# A nanobody against a LAGLIDADG homing endonuclease domain

The surface this nanobody covers is a patch of helices and neighboring strands, where exposed hydrophobic side chains lie among charged ones. It belongs to a LAGLIDADG homing endonuclease domain-containing protein from the TACK group of archaea. Every structure and binding outcome here is computed, not measured.

Target: MGTYRLDLLYKWSSGRGFIVTPRSKIKWGENYIGDMNKVQENESYLLVNLLYNMDERGKVTNTGFSINTNSRDREMLEEVKKVIKTCWIEYPDTPESLNFRIASVLSGFTGINEWKFLEP

Starting nanobody: DVQLVESGGGLVQAGGSLRLSCAASGFTVSDSVMYWGRQAPGKGREWVSGILPKGSFKAYASSVKGRFTISRDNAKNTLYLQMNNLKPEDTALYYCVKLKNPKDIPSVNNEEYGYWGQGTQVTVSS

Structure prediction before any mutation:
């Protein structure tokens, strides 16, 4: 049983969006720290830190989250916060389903419809 | 005049497969956030799988990952859910959903965020 951190990191510019967190790391039971070295100065980004406990049976309990971003779109940030609170508390969530819902909100506010995983 | 019509449900033995279809009109599936939800008798609704515009990103609930595949056919403006290795716990009414406002959460608990089909019943016998 232990405390874990999973970072979900997104970046976008010039009509293109990327999920910087590798697909293989979007899972419970392993720490992953977002790699901000993959974000260029001219790119917008959103970094979500998810903090959780996992027991020996694999049950996950949310202990907190934080959001860091260089975006000035306050409405977008409030909607992302809503996603995390709703999906983190209300559903038996996987990190993949949360990632999808955050990416969906980002698509709606940025107008970017093509999000790709950035290969590690 | 958004319409979503689900089909392909039915009775199947455990271990079997079904492919659900969601025929859409009044909008372009490939330009929309689309997702599947399900509701078992006496239980809350469950988000199952989603796909972003252009099909660049697909996601699955842990209970179906590795067994279900979301896809679409742009020529037919149709969303699909291929369900393999079905289990009795997959028994539910399955809904196709189009997110109304791309800025909203693709939620199964708030009906006002999506256009919903009437659903297609999947029953998996043991």

Numbering runs sequentially along each chain, not by an antibody scheme. At the outset, the binder's CDR2 covers the target's Phe100 and reaches the strand around Trp115, while CDR3 lies against target Val83, Arg101 and Phe109. Each design mutates the binder and is compared with the baseline, the best design so far.

## S107P

Q: What is the expected effect of S107P, in CDR3, on binding?

A: Binding is likely impaired, so the baseline stays. Serine grazes target Tyr91, whereas proline grazes target Arg101. Framework Lys65 also loses its salt bridge to target Glu96 and sits near the like-charged target Arg23, which may contribute.

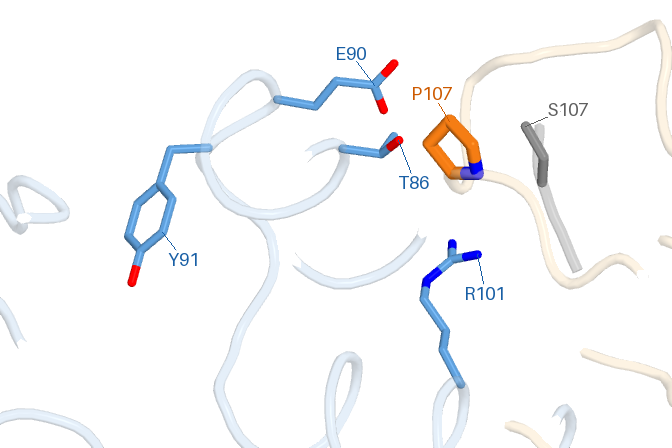
S107P beside target Tyr91 and Arg101, with the old side chain gray, the new one orange and target residues blue. Throughout, dashed lines are the polar contacts of just the one model drawn; a bond that most other predictions lack is treated as absent in the text.

## V108S

Q: Is V108S, in CDR3, tolerated without loss of predicted affinity?

A: Yes, predicted affinity is about unchanged, and the baseline stays. Valine only brushes target Tyr91, and serine makes no lasting contact. The binder's Lys65 salt bridge disappears here too, so losing it need not be costly.

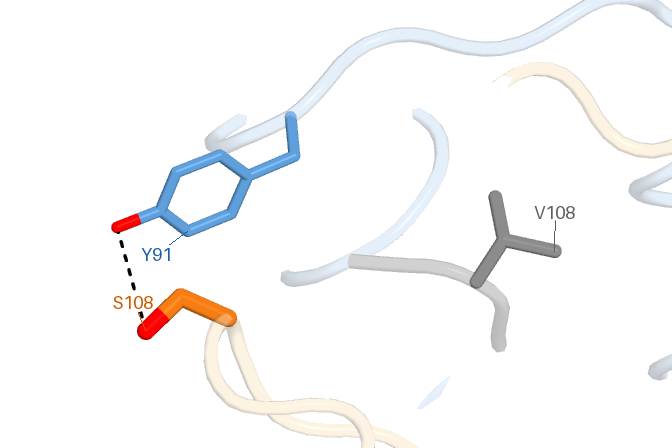
V108S near target Tyr91, with the old binder laid onto the new pose.

## K103L, I105L and E111R

Q: Does a variant with K103L, I105L and E111R, all in CDR3, outperform the baseline?

A: No, it is predicted to underperform badly and is dropped. In the baseline, binder Lys103 meets target Gly108 and Phe109, Ile105 meets target Lys82 and Val83, and Glu111 has no stable partner. The variant cannot be placed reliably, and no single mutation can be blamed.

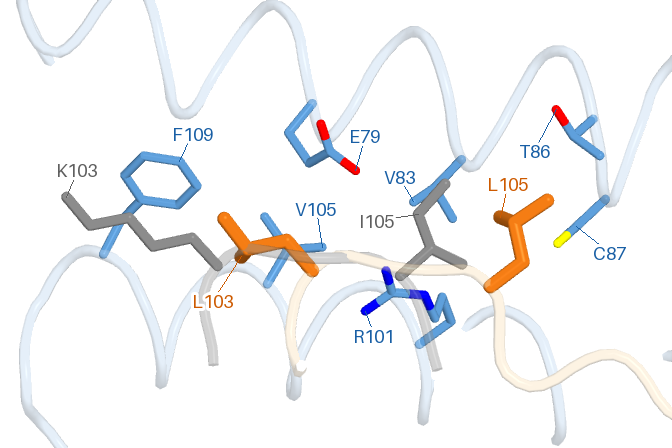
I105L and K103L with target Val83, Arg101 and Phe109.

## F57I

Q: In which direction does F57I, in CDR2, shift affinity?

A: Upward: affinity likely rises, and this becomes the baseline. Phenylalanine contacts target Ile19, Asn99, Phe100, Ala103 and Phe117. Isoleucine keeps Ile19 and both aromatic rings but leaves Asn99 and Ala103, suggesting that a compact, branched side chain fits this hydrophobic patch better. Binder Ser62 also gains a hydrogen bond to target Asp93.

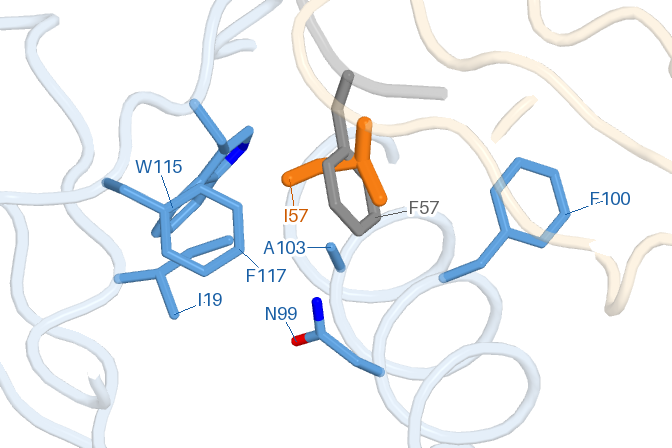
F57I among target Ile19, Phe100 and Phe117.

## L52K

Q: L52K, in CDR2, would impair recognition of the target. True?

A: True, predicted recognition is severely impaired, and the baseline keeps leucine. That side chain rests against target Phe100, Ala103 and Ser104, while the lysine variant finds no dependable binding position. Burying a charge against this largely nonpolar surface is probably expensive.

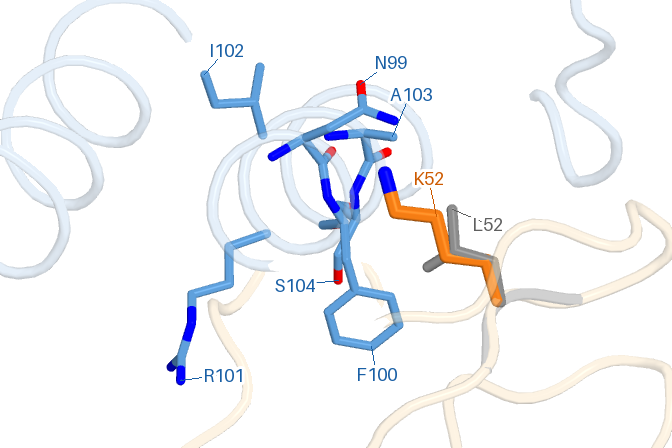
L52K near target Phe100, Ala103 and Ser104, with the variant laid onto the earlier pose.

## I57M

Q: How is I57M, in CDR2, expected to compare with the baseline?

A: Binding is likely impaired, so isoleucine stays. Methionine retains target Ile19 and Phe100, loses Phe117, and reaches Asn99 and Ala103 as phenylalanine did. All three side chains are hydrophobic, so shape seems to decide.

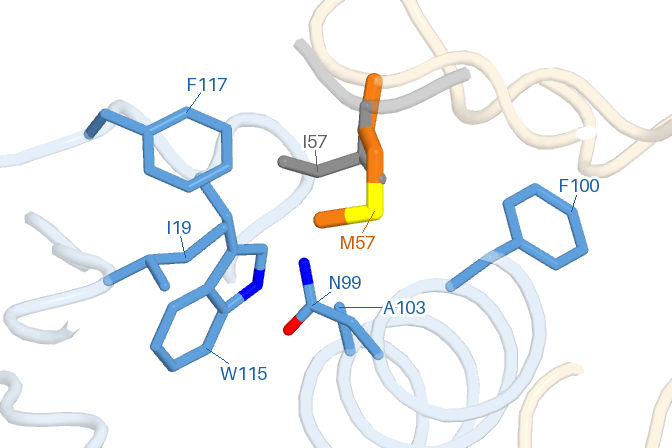
I57M among target Ile19, Asn99, Phe100, Ala103 and Phe117.

## L52Y

Q: Is L52Y, in CDR2, tolerated without loss of predicted affinity?

A: No, predicted affinity falls steeply, and the mutation is discarded. Leucine's fit against target Phe100, Ala103 and Ser104 gives way to an uncertain placement of the whole binder. Tyrosine is uncharged, but its rigid ring may be too large here.

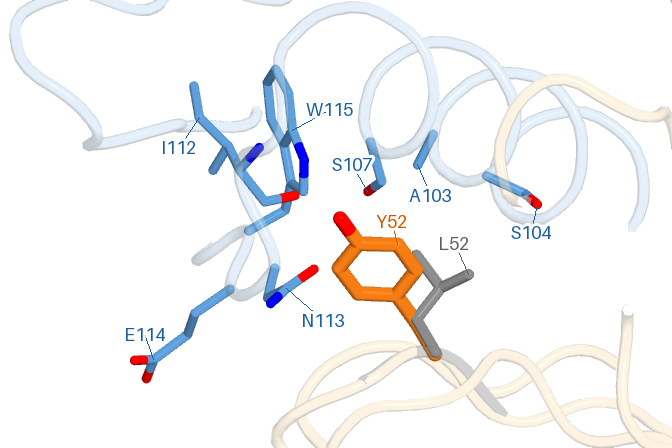
L52Y near target Ala103, Ser104 and Trp115, with the variant laid onto the earlier pose.

## G50D, S56R and D104E

Q: Do G50D and S56R in CDR2, with D104E in CDR3, outperform the baseline?

A: No, the variant is predicted to do far worse and is dropped. Beforehand, binder Gly50 skims target Phe100, Ser56 hydrogen-bonds to the backbone of target Trp115, and Asp104 skims target Ser104. Afterward, no reliable complex emerges. Aspartate beside Phe100 is a plausible problem, but it is not tested alone.

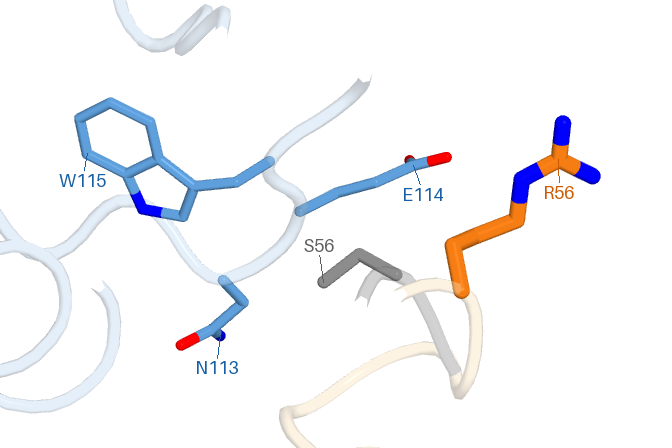
S56R near target Glu114 and Trp115, with the variant laid onto the earlier pose.

## P102D

Q: Which way does P102D, in CDR3, move affinity?

A: Downward: affinity likely drops, and proline stays. Proline lightly touches target Ser104 and Gly108, while aspartate presses more closely on Gly108. That contact does not explain the loss; perhaps proline's ring helps hold the loop in shape.

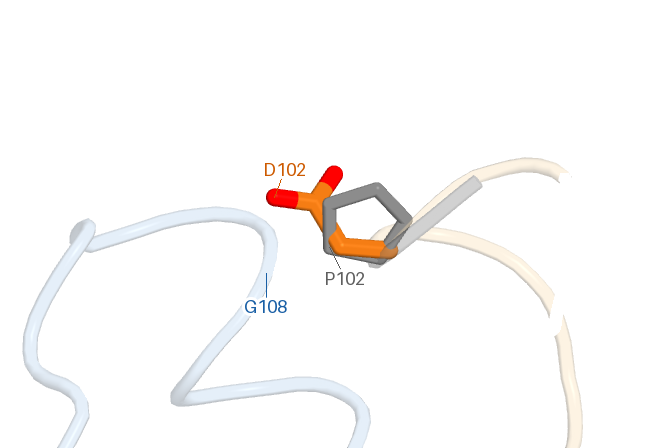
P102D beside target Gly108.

## D104T

Q: D104T, in CDR3, would impair recognition of the target. True?

A: Not true; predicted recognition improves, and this becomes the baseline. Aspartate grazes target Ser104, and threonine grazes target Glu79 and Val105. In the starting model the aspartate lies close to Glu79, so removing its charge may relieve repulsion. Elsewhere, binder Ile57 gains target Lys116, while binder Ser62 loses its hydrogen bond.

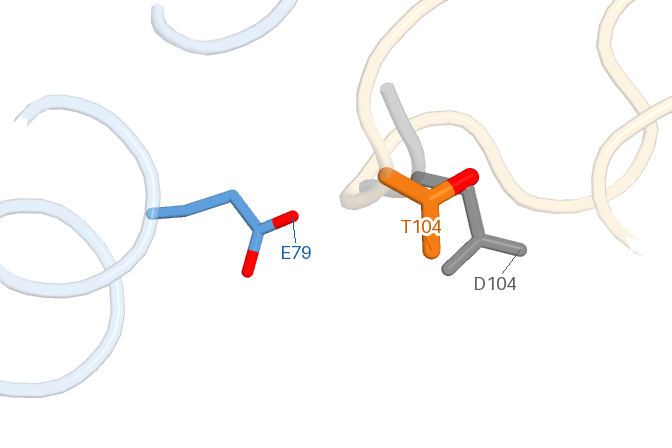
D104T beside target Glu79.

## N109K

Q: What binding outcome is expected for N109K, in CDR3?

A: It is likely comparable to the baseline, which stays. Asparagine has no consistent partner in this baseline, and lysine lies against target Tyr91. Meanwhile, binder Pro106 loses a backbone hydrogen bond to target Arg101, so gain and loss may cancel.

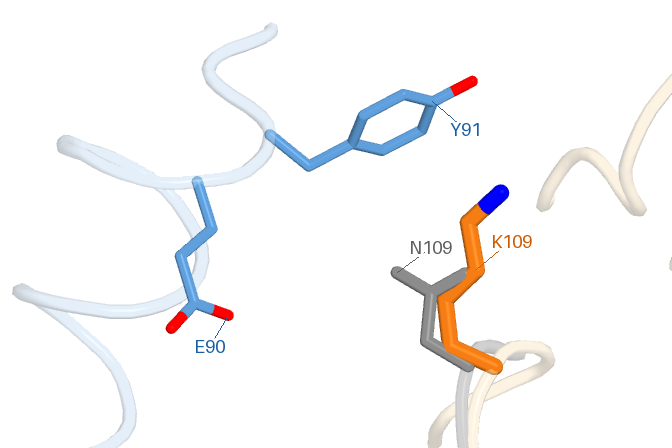
N109K near target Glu90 and Tyr91.

## P102L

Q: Is P102L, in CDR3, tolerated without loss of predicted affinity?

A: No, much of the predicted affinity is lost, and proline stays. Leucine brushes target Ser104 and Gly108 just as proline does, but binder Pro106 loses target Phe100 and binder Lys65 loses target Glu96. Acidic and hydrophobic replacements both fare worse, which points to a structural role for proline.

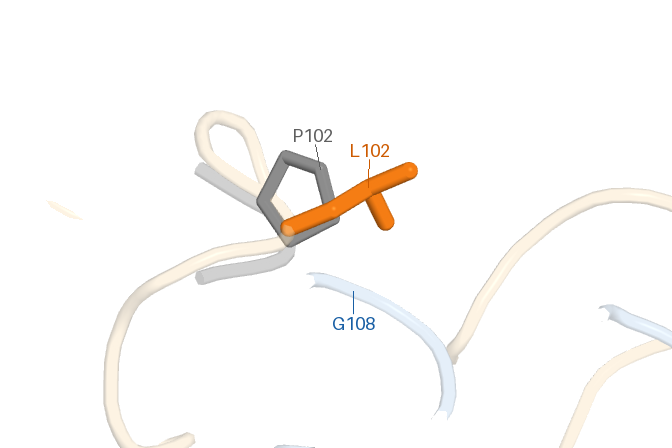
P102L beside target Gly108.

## S56I

Q: Does S56I, in CDR2, outperform the baseline?

A: No, they are predicted to perform alike, and the baseline stays. Isoleucine trades serine's hydrogen bond to the backbone of target Trp115 for contact with target Lys116. That hydrogen bond appears replaceable.

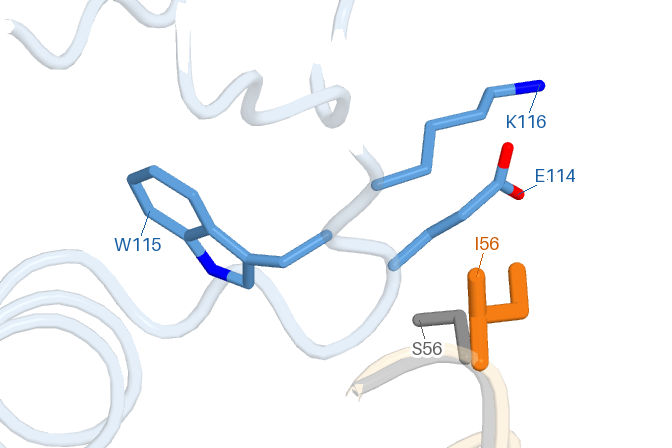
S56I beside target Trp115 and Lys116.

## S56D, A59H and I105V

Q: In which direction do S56D and A59H in CDR2, with I105V in CDR3, shift affinity?

A: Upward: affinity likely rises, and all three enter the baseline. Binder Asp56 gives up serine's hydrogen bond and meets target Lys116, whose charge complements it. His59 keeps alanine's contacts with target Glu96 and Phe100 and adds Ser97. Val105 keeps target Val83 and exchanges Lys82 for Arg101. Some contacts disappear, including binder Val33 with target Phe100, and the credit belongs to the set.

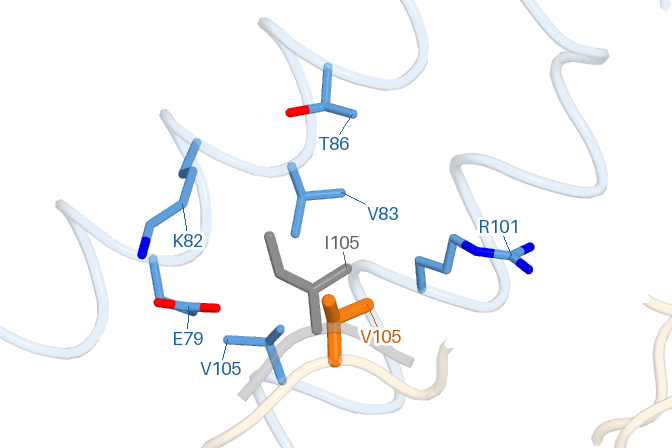
I105V among target Lys82, Val83 and Arg101.

## D31E, G50E and L52K

Q: D31E in CDR1, with G50E and L52K in CDR2, would impair recognition. True?

A: True, predicted recognition suffers greatly, and the baseline stays. Originally, binder Asp31 grazes target Asn113, while Gly50 skims target Phe100 and Leu52 rests on it. The variant has no trustworthy placement. L52K alone does similar damage to an earlier baseline, so it could suffice here.

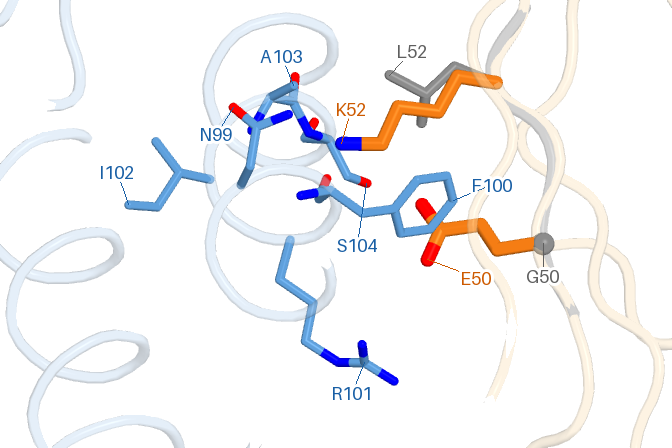
L52K and G50E near target Phe100 and Ala103, with the variant laid onto the earlier pose.

## L52W

Q: How is L52W, in CDR2, expected to affect binding?

A: Binding is likely much impaired, so leucine stays. Tryptophan keeps target Phe100 and Ala103, loses Ser104, and reaches Glu114 and Trp115. The binder shifts, parting its Asp56 from target Lys116, Ile57 from target Phe117, and Val105 from target Arg101. The bulky ring seems to win its contacts at the expense of others.

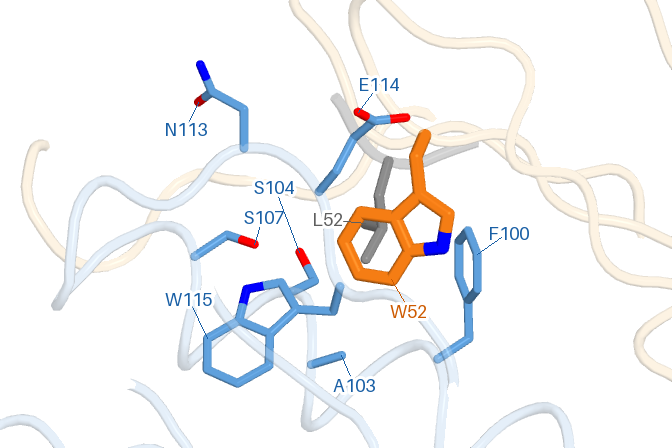
L52W among target Phe100, Ala103, Glu114 and Trp115.

## I51L, K58G and P106R

Q: Are I51L and K58G in CDR2, with P106R in CDR3, tolerated without loss of predicted affinity?

A: No, predicted affinity drops sharply, and the set is discarded. Binder position 51 grazes target Phe100 either way, while position 58 goes from grazing Phe100 to grazing target Arg23. Proline rests on target Ser104, whereas arginine meets target Thr86 and approaches the like-charged Lys82. The binder shifts and loses contact with target Asn113 and Lys116 through Pro53 and Asp56. Repulsion may contribute, but the mutations cannot be separated.

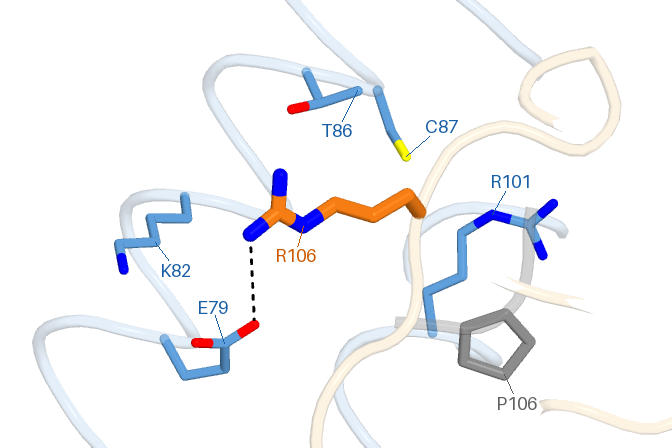
P106R near target Lys82 and Thr86, with the old binder laid onto the new pose.

## D31L, D56W and V105N

Q: Do D31L in CDR1, D56W in CDR2 and V105N in CDR3 together outperform the baseline?

A: No, they are predicted to underperform by a wide margin and are dropped. In the baseline, binder Asp31 brushes target Asn113, Asp56 meets target Lys116, and Val105 meets target Val83 and Arg101. The variant cannot be positioned with confidence. Bulk at 56 or polarity at 105 could be responsible, but neither is isolated.

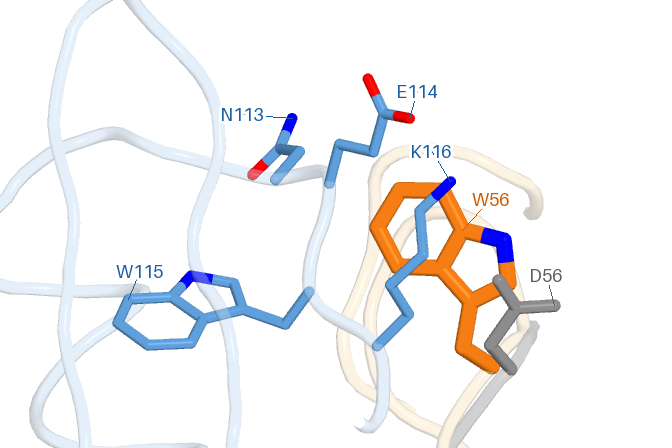
D56W near target Trp115 and Lys116, with the variant laid onto the earlier pose.

## What this target wants

The best design carries S56D, F57I, A59H, D104T and I105V. Its modelled interface is confident, and it is predicted to bind far better than the start.

Final nanobody: DVQLVESGGGLVQAGGSLRLSCAASGFTVSDSVMYWGRQAPGKGREWVSGILPKGDIKHYASSVKGRFTISRDNAKNTLYLQMNNLKPEDTALYYCVKLKNPKTVPSVNNEEYGYWGQGTQVTVSS

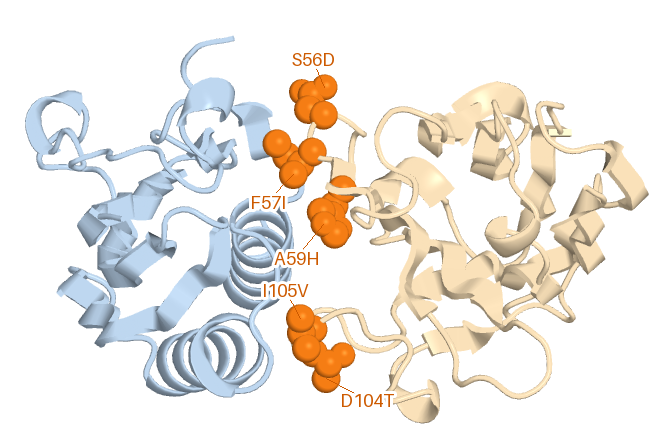
The final complex, with the target pale blue, the binder pale orange and side chains that differ from the start as orange spheres.

The predictions favor medium-sized aliphatic side chains in CDR2: Leu52 against target Phe100, Ala103 and Ser104, and Ile57 against target Ile19 and the strand from Trp115 to Phe117. Framework Trp47 also covers target Phe100, and framework Lys65 pairs with target Glu96.

Around this core, they favor Asp56 by target Lys116, His59 by target Glu96 and Phe100, and Val105 by target Val83, though only as a set. In CDR3 they favor proline at 102 and neutral threonine at 104, near target Glu79. Binder positions 56, 108 and 109 allow some variation.

They disfavor lysine or large aromatics at binder position 52, phenylalanine or methionine at 57, aspartate or leucine at 102, and proline at 107. Acids at 50 and arginine at 106 are suspect, although the evidence against them comes only from combined mutations.